Q: An aspartate in a loop of the target, a thiol:disulfide interchange protein from Bacteroidales, faces arginines from an antibody Fv.

The target is: MTQVPEAAELLRRFKEAQANSAGIKISPIKTEKLLKEGTQFPDFTATDLDGRKWSNADVKGKVMVLNIWYTGCSPCRAEMSELSTWKDEMPEVMFFSSTYESAEIARPVIESQKFNWIPLVNNSSFIKYVGNNGYPLTAVIDKNGIIVMVEYGTSASKREALKQKIKSLVTH

The starting antibody is: VH: EVQLQQSGAELVRPGALVKLSCKASGFSSNDPAIHWVKQRPEQGLEWIGRINLNNGDTIYDPKFQGKASITADTSSNTAYLQLSSLTSEDTAVYYCARRSYDLPSYDLAYWGQGTSVTVSS VL: DIQMTQSPASLSVSVGETVTITCRASENIRSDLAWYQQKQGKSPQLLVYAARRLLDGVPSRFSGSGSGTQYSLKINSLQSEDFGNYYCQHNFPTRGGTFGGGTKLEIK

Here is the predicted structure of the unmutated complex.
């Protein structure tokens, strides 16, 4: 079964975030754990398109970059060719893409876009990190597992800033 | 340590069917894919397909659709390659292989010793 | 499907020479390209992944390069143990594992 996140749920979360910034106490879903710069990236286990399992152990001591997307996200698809060049330039970095969608749904898009990041699928556990902020989400995690950058959405300037951050972590 | 042990050489007649095996030892459920590769005498490598040993999902090169059937026995960590309607074109060495799980790539770092199949009238 | 065109099909060269083998993909493969060496009677051995990254233990006289649709393997100062066959391959979960046609490297 393939689902796009419900617009009603996304809108509800947006309205809660606005109310909270205004000091109104209306947060019925306050347990969402957004990724925060300066904190440890949470423990995870996820499976890629080929059935390979990945976890925190696989990224220990390495720079990790995570891109959370789904097939209906036009900005996600539009950036994939550029993101793919990052893996070529920085092969020591662990580049992951992640979608809550099934392998069957994700595979045609990854194939058509030639997106070469490690393609995690059926991974609904990362949806909570996006929250009301929309897709894509890109996170950069240093060799100690600390989140050093979190970016929502995409643009040429955002991608350049992300790329420079990643480069600084691999060069020392 | 990961090892891929392949079944022994086969001498078969045209039109027959053969089933080759590849037993993975040191196999981790974290990286379940086994690939099959064909090499005809004095010729290059041809990728046949791959299987996920945990769930049996397969992908084939279109050239081998209808010729090759890849299956698995998860209890014994063994992949199988079945070749049907054999002709002289199927005379080859058949390798199984798997990727390096230490690297962020899907390239084939571990190879079995190969199984020779000879189709002789 | 992706097609991989490898050239030359064979080379006859002397120890100490520099060799370049090329591989062209029918479409952009985003550096998901590997190089293998196969010596006579042996299984293939992976040399290069991600177009240009050498596996540990591969001599530094080997180098991979390229991007997009065009890739090369270069062997500087060829040694006697380098003779054999070389194959490129594109492999990714969505794309299959297509090999180039191979290059036979022989002693002149």
């Amino acid at each position: 079964m393939t689902q796009v996140p419900e617009a009603a749920e996304l809108l509800r979360r947006f309205k809660e975030a606005q109310a909270n910034s205004a000091g109104i106490k209306i947060s019925p879903i306050k347990t969402e754990k957004l990724l925060k710069e300066g904190t440890q990236f949470p423990d995870f286990t996820a499976t890629d398109l080929d059935g390979r399992k990945w976890s925190n152990a696989d990224v220990k001591g390495k720079v990790m970059v995570l891109n959370i997307w789904y097939t209906g996200c036009s900005p996600c698809r539009a950036e994939m060719s550029e993101l793919s060049t990052w893996k070529d330039e920085m092969p020591e970095v662990m580049f992951f893409s992640s979608t809550y969608e099934s392998a069957e749904i994700a595979r045609p898009v990854i194939e058509s876009q030639k997106f070469n990041w490690i393609p995690l699928v059926n991974n609904s556990s990362f949806i909570k990190y996006v929250g009301n902020n929309g897709y894509p989400l890109t996170a950069v995690i240093d060799k100690n597992g600390i989140i050093v950058m979190v970016e929502y959405g995409t643009s040429a300037s955002k991608r350049e800033a992300l790329k420079q951050k990643i480069k600084s972590l691999v060069t020392h | 340590e990961v090892q891929l042990q392949q079944s022994g050489a086969e001498l078969v007649r045209p039109g027959a069917l053969v089933k080759l095996s590849c037993k993975a030892s040191g196999f981790s459920s974290n990286d379940p894919a086994i690939h099959w590769v064909k090499q005809r005498p004095e010729q290059g490598l041809e990728w046949i397909g791959r299987i996920n040993l945990n769930n049996g999902d397969t992908i084939y090169d279109p050239k081998f659709q209808g010729k090759a059937s890849i299956t698995a026995d998860t209890s014994s960590n063994t992949a199988y390659l079945q070749l049907s309607s054999l002709t002289s074109e199927d005379t080859a060495v058949y390798y199984c292989a798997r990727r390096s799980y230490d690297l962020p790539s899907y390239d084939l770092a571990y190879w079995g010793q190969g199984t020779s199949v000879t189709v002789s009238s | 499907d992706i097609q991989m065109t490898q050239s030359p099909a064979s080379l006859s060269v002397s120890v100490g020479e520099t060799v370049t083998i090329t591989c062209r993909a029918s479409e952009n493969i985003r550096s998901d390209l590997a190089w293998y060496q196969q010596k006579q009677g042996k299984s293939p051995q992976l040399l290069v992944y991600a177009a240009r990254r050498l596996l540990d233990g591969v001599p530094s006289r080997f180098s991979g390069s390229g991007s997009g649709t065009q890739y090369s393997l270069k062997i500087n100062s060829l040694q006697s143990e380098d003779f054999g066959n070389y194959y490129c391959q594109h492999n990714f979960p969505t794309r299959g594992g297509t090999f180039g046609g191979g290059t036979k490297l022989e002693i002149k």

How do they meet?

A: Every structure and outcome here comes from a prediction model, without experimental confirmation. With each chain numbered sequentially, that aspartate is target Asp50, salt-bridged to heavy-chain Arg50 and Arg99. The light chain covers a target helix around Ser84 and Asp88 and a loop around Lys114. Each candidate builds on the best design so far, the parent.

Q: What does light-chain p.Arg30Tyr do in CDR-L1?

A: Predicted binding is improved, and this becomes the parent. Arginine touches target Ser81, Ser84 and Asn116 and hydrogen-bonds to the Lys114 backbone. Tyrosine instead lies against target Ser84 and Thr85, suggesting that a flat ring suits these small helical side chains.

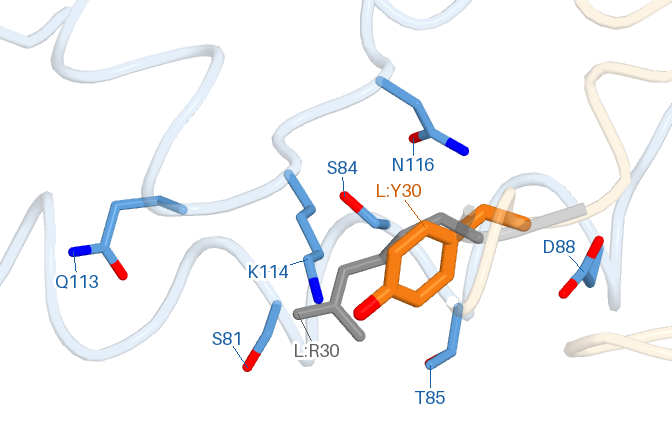
Light-chain p.Arg30Tyr near target Ser84 and Thr85, with the old side chain gray, the new one orange and target residues blue. Throughout, dashed lines are the polar contacts of just the one model drawn; the text goes by what most predictions agree on, which may be fewer bonds.

Q: What about heavy-chain p.Pro32Leu, p.Arg50Gln and p.Arg99Leu, one in each CDR?

A: This candidate is far less likely to bind, by the model, so the parent stays. In the parent, the proline rests on target Gly51 and both arginines pair with target Asp50. The mutant cannot be placed reliably. Lost charge pairing is a plausible cause, though the mutations are not separated.

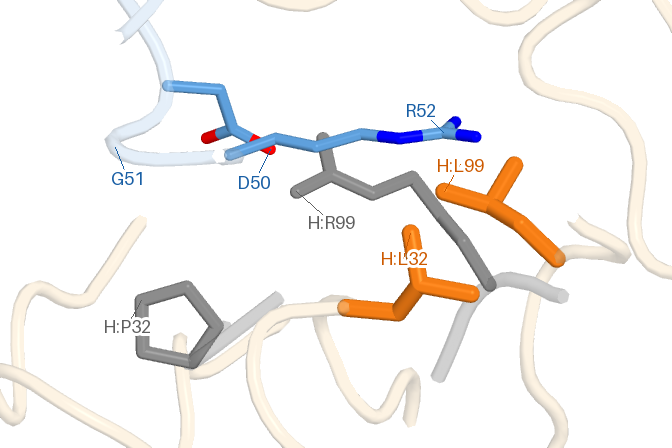
Heavy-chain p.Arg99Leu and p.Pro32Leu with target Asp50, Gly51 and Arg52.

Q: And light-chain p.Pro93Gly, in CDR-L3?

A: Predicted binding is much weaker, and proline stays. Its ring contacts target Asp50, whereas glycine yields no dependable arrangement of the complex. Removing the side chain and freeing the backbone may leave the loop too loose.

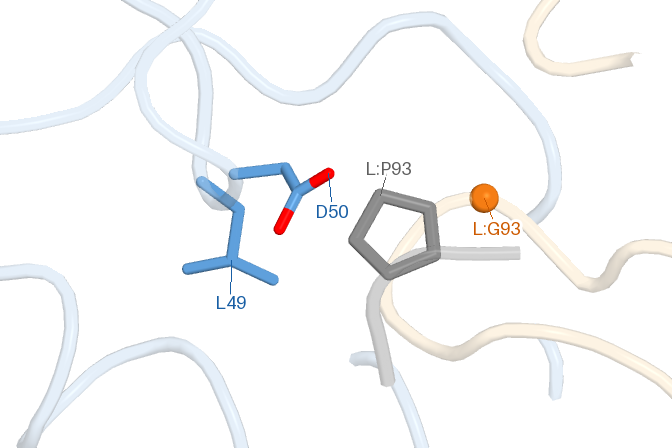
Light-chain p.Pro93Gly beside target Leu49 and Asp50.

Q: How does light-chain p.Arg95Ser fare in the same loop?

A: Predicted binding is essentially unchanged, and the parent is kept. Arginine only grazes target Lys114, and serine makes no lasting contact, so there seems little to lose.

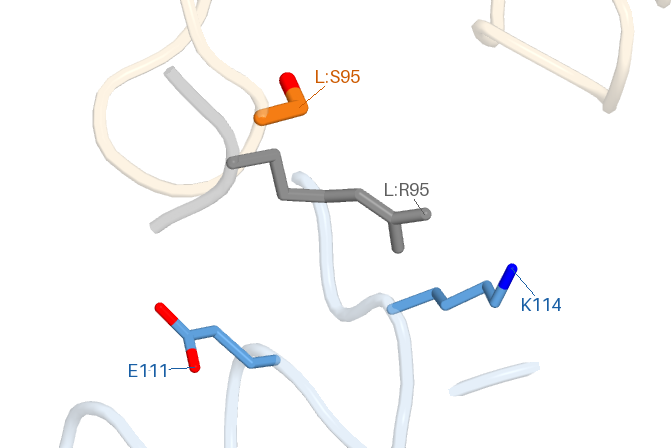
Light-chain p.Arg95Ser with target Glu111 and Lys114.

Q: What happens with heavy-chain p.Arg50Ser, in CDR-H2?

A: It is predicted to weaken binding greatly and is dropped. Arginine bridges to target Asp50, despite the like charge of target Arg107 nearby; with serine, the antibody's placement becomes uncertain. This single mutation suggests that the long, positive side chain is worth much more than any repulsion costs.

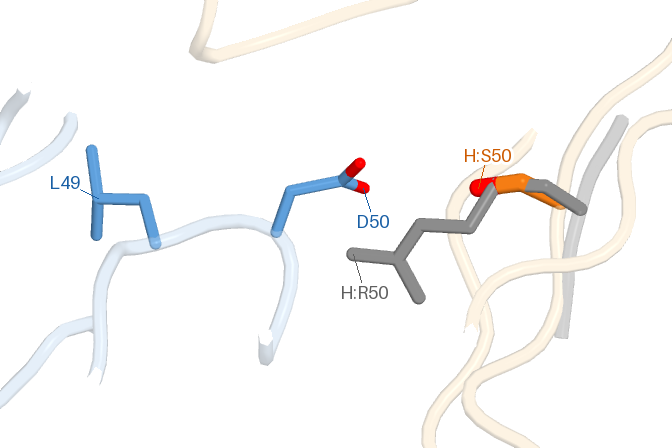
Heavy-chain p.Arg50Ser near target Leu49 and Asp50.

Q: What of light-chain p.Ser31Arg, in CDR-L1?

A: Predicted binding is reduced, so serine remains. Serine hydrogen-bonds to target Asp88; arginine forms a salt bridge with that residue and bonds to its backbone. These contacts do not explain the decline, although confining a long, flexible side chain may be costly.

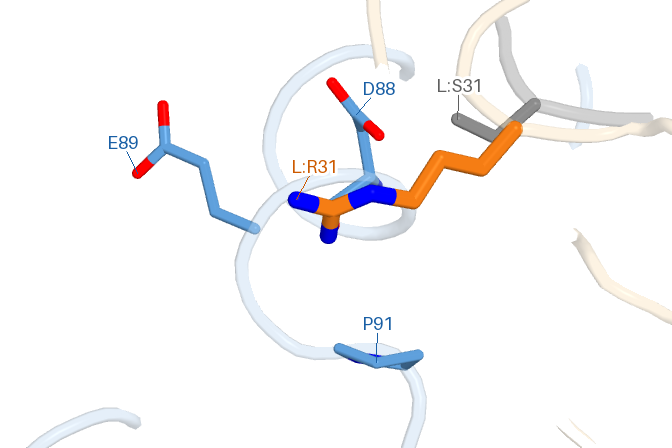
Light-chain p.Ser31Arg with target Asp88, Glu89 and Pro91.

Q: And heavy-chain p.Arg99Tyr, in CDR-H3?

A: The candidate is about level by the score and is not adopted. Tyrosine replaces the salt bridge to target Asp50 with a hydrogen bond and packing, and removes a positive charge beside target Arg52. Light-chain Thr94 also loses touch with target Leu49. The gains and losses may cancel.

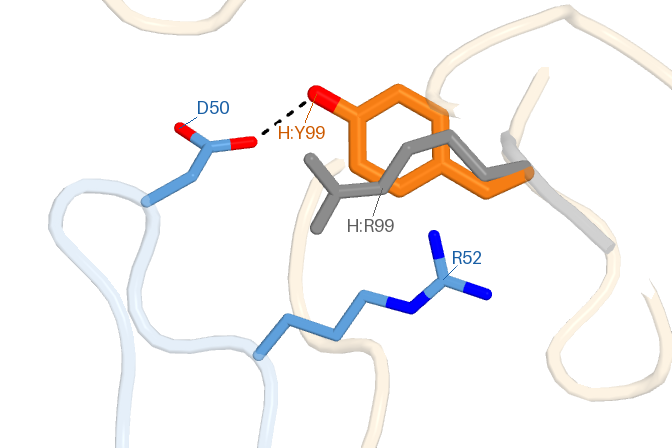
Heavy-chain p.Arg99Tyr beside target Asp50 and Arg52.

Q: What does light-chain p.Pro93Val do?

A: Predicted binding is stronger, and valine is carried forward. Contact shifts from target Asp50 to Leu49 and Pro119, nonpolar partners that probably suit valine's compact hydrocarbon branch. Neighbouring light-chain Phe92 also gains contact with target Ile110 and Phe115.

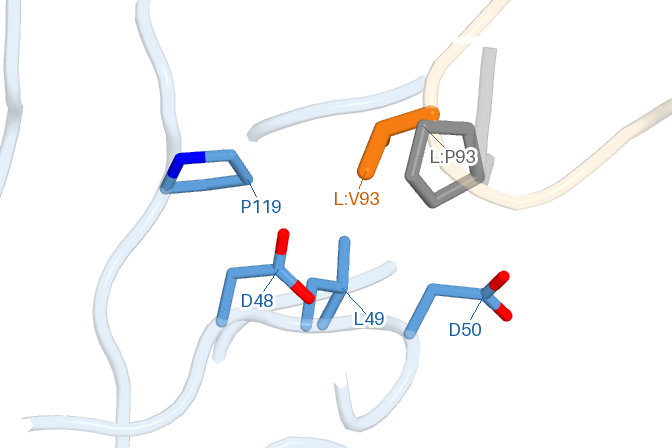
Light-chain p.Pro93Val among target Leu49, Asp50 and Pro119.

Q: How about light-chain p.Ser31Tyr?

A: It is far inferior by the score, so the parent stands. Tyrosine, like serine, touches and hydrogen-bonds to target Asp88. Although some contacts appear elsewhere, light-chain Asp32 loses its hydrogen bond to target Asn116, and light-chain Phe92 leaves target Ile110 and Lys114. Together with the arginine result, this suggests that bulk fits poorly here.

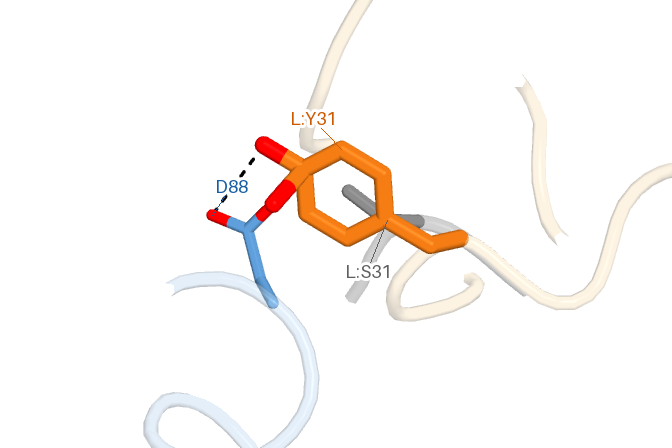
Light-chain p.Ser31Tyr beside target Asp88.

Q: What follows from combining light-chain p.Tyr30Gln, p.Asp32Pro and p.Arg52Ser?

A: Predicted binding is sharply reduced, and none is kept. Glutamine trades tyrosine's contact with target Thr85 for hydrogen bonds to Ser84 and Asn116, while proline loses aspartate's bond to target Asn116. In CDR-L2, serine gives up arginine's salt bridge to target Asp88 and merely brushes Pro91. Those polar losses may dominate, but no single mutation can be blamed.

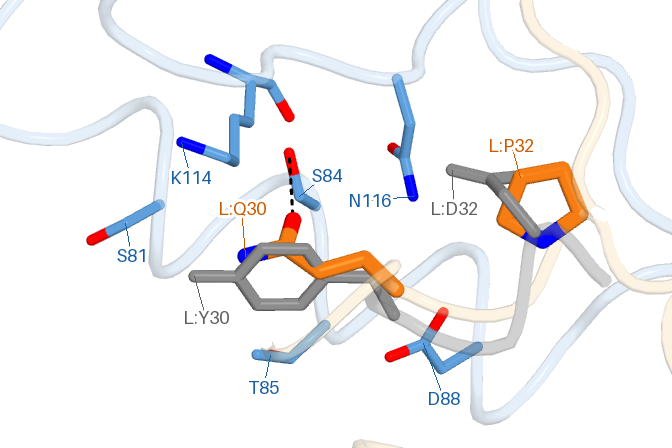
Light-chain p.Tyr30Gln and p.Asp32Pro with target Ser84, Thr85 and Asn116.

Q: And heavy-chain p.Pro32Tyr and p.Ser105Asn with light-chain p.Val93Ile?

A: Together they are predicted to weaken binding, and the parent stays. Tyrosine scarcely reaches target Gly51, where proline rests, and asparagine in CDR-H3 loses serine's backbone hydrogen bond to target Arg52. Isoleucine keeps target Pro119 but exchanges Leu49 for Asp48 and Asp50, probably poorer partners for a hydrocarbon. Heavy-chain Tyr106 also loses its bond to target Asp48.

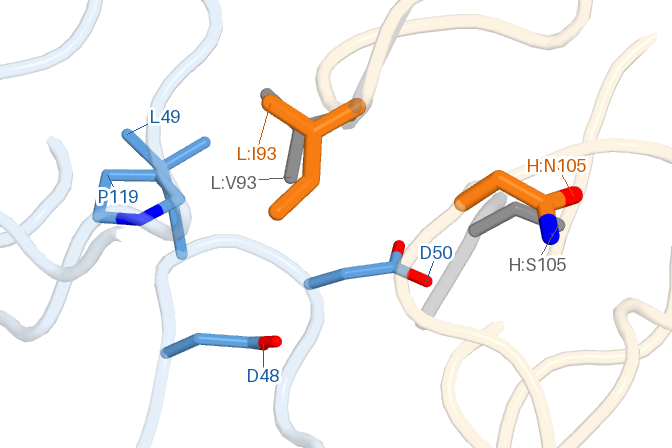
Light-chain p.Val93Ile and heavy-chain p.Ser105Asn with target Asp48, Leu49, Asp50 and Pro119.

Q: What about heavy-chain p.Ser105Arg with light-chain p.Ser31Ala and p.Gly96Pro?

A: This candidate is more likely to bind, by the model, and becomes the parent. Alanine touches target Asp88 without serine's hydrogen bond, arginine loses the backbone bond to target Arg52, and neither glycine nor proline in CDR-L3 holds a contact. Elsewhere, heavy-chain Arg50 bonds to the target Leu49 backbone, and light-chain Ile2 and Glu27 meet target Lys114, while heavy-chain Asp31 loses its salt bridge to target Arg52. Proline might stiffen its loop, but these mixed changes leave the cause open.

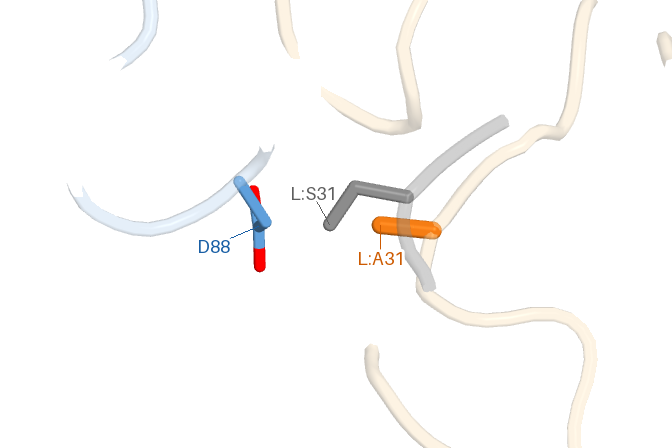
Light-chain p.Ser31Ala beside target Asp88.

Q: How do light-chain p.Tyr30His, p.Asp32Glu and p.Arg52Tyr fare?

A: Predicted binding is much weaker, so all are dropped. The parent's tyrosine spans target Ser81, Ser84, Thr85 and Lys114; histidine keeps only Ser84. Glutamate retains the bond to target Asn116 and adds a salt bridge to Lys87, but the new tyrosine loses arginine's bridge to target Asp88. Reduced coverage of the helix may outweigh the added pairing.

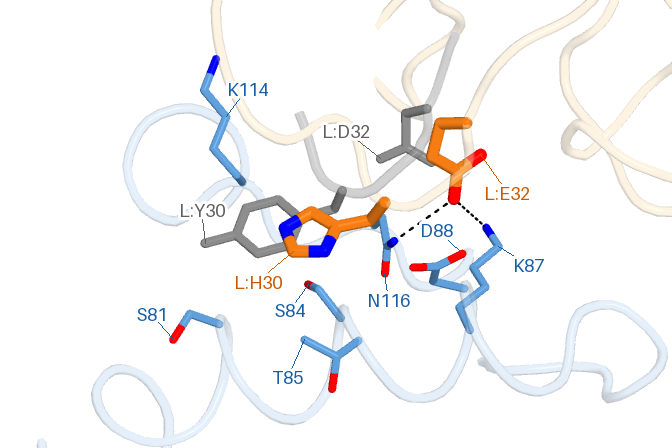
Light-chain p.Tyr30His and p.Asp32Glu with target Ser84, Lys87 and Asn116.

Q: And heavy-chain p.Pro104Ala with light-chain p.Ala31Ser and p.Val93Pro?

A: Predicted binding is about unchanged, and the parent remains. In CDR-H3, where proline has no consistent contact, alanine touches target Ile118 and hydrogen-bonds through its backbone to Lys87. Serine regains its bond to target Asp88, and light-chain Pro93 meets target Asn116 and Pro119, as valine does. Given valine's earlier advantage, its removal could be masking a gain.

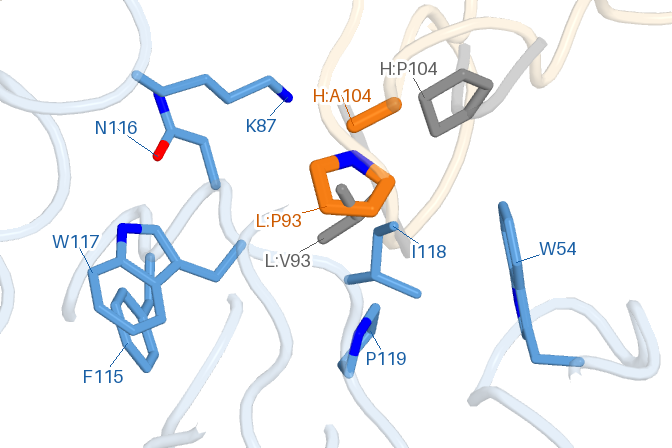
Light-chain p.Val93Pro and heavy-chain p.Pro104Ala with target Lys87, Asn116, Ile118 and Pro119.

Q: What about heavy-chain p.Ile34Met and p.Pro104Ala with light-chain p.Glu27Asp?

A: The candidate is superior by the score, and all are kept. Alanine again reaches target Lys87 and Ile118, perhaps because removing proline lets the backbone adjust. Aspartate in CDR-L1 preserves glutamate's salt bridge to target Lys114, while methionine in CDR-H1, like isoleucine, makes no persistent contact. Heavy-chain Asp31 regains its bridge to target Arg52. The credit belongs to the combination.

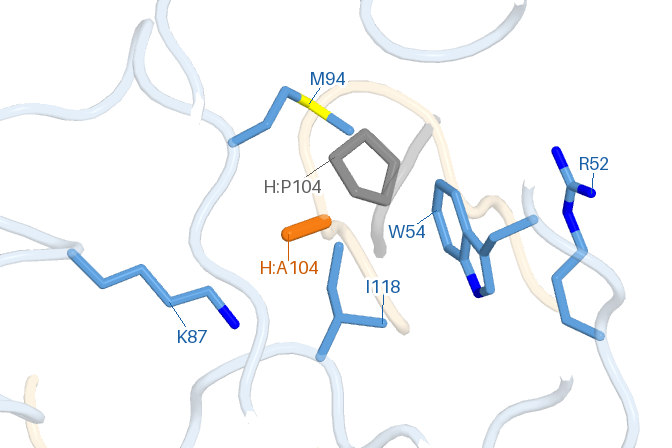
Heavy-chain p.Pro104Ala near target Lys87 and Ile118.

Q: Which design is best overall?

A: That last candidate, whose predicted binding is far stronger than the starting antibody's, with a confidently modelled interface. It carries heavy-chain p.Ile34Met, p.Pro104Ala and p.Ser105Arg, and light-chain p.Glu27Asp, p.Arg30Tyr, p.Ser31Ala, p.Pro93Val and p.Gly96Pro.

Its sequence is: VH: EVQLQQSGAELVRPGALVKLSCKASGFSSNDPAMHWVKQRPEQGLEWIGRINLNNGDTIYDPKFQGKASITADTSSNTAYLQLSSLTSEDTAVYYCARRSYDLARYDLAYWGQGTSVTVSS VL: DIQMTQSPASLSVSVGETVTITCRASDNIYADLAWYQQKQGKSPQLLVYAARRLLDGVPSRFSGSGSGTQYSLKINSLQSEDFGNYYCQHNFVTRPGTFGGGTKLEIK

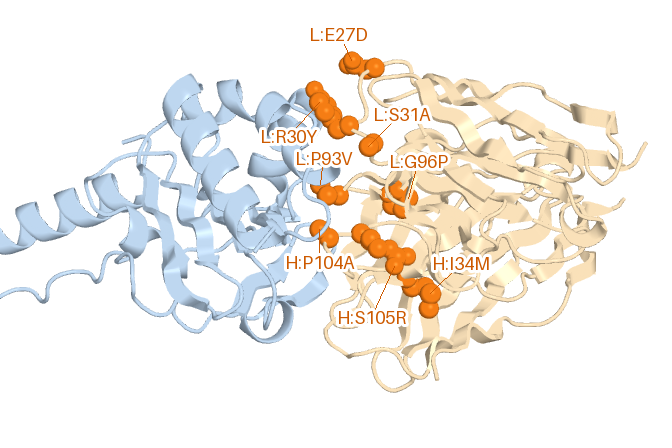
The final complex, with the target pale blue, the antibody pale orange and side chains that differ from the start as orange spheres.

Q: What does this target want from a binder?

A: The predictions favor arginine at heavy-chain 50 against target Asp50, supported by arginine or tyrosine at heavy-chain 99. Along the target helix, they favor tyrosine at light-chain 30 and a small residue at 31. Valine at light-chain 93 suits the nonpolar patch around target Pro119.

Less certainly, since they change only in combinations, the predictions favor light-chain Arg52 against target Asp88, light-chain Asp32 against target Asn116, an acidic light-chain 27 beside target Lys114, and heavy-chain Ala104 near target Ile118. They argue against removing heavy-chain Arg50, placing glycine at light-chain 93, or adding bulk at light-chain 31, even when it brings a salt bridge.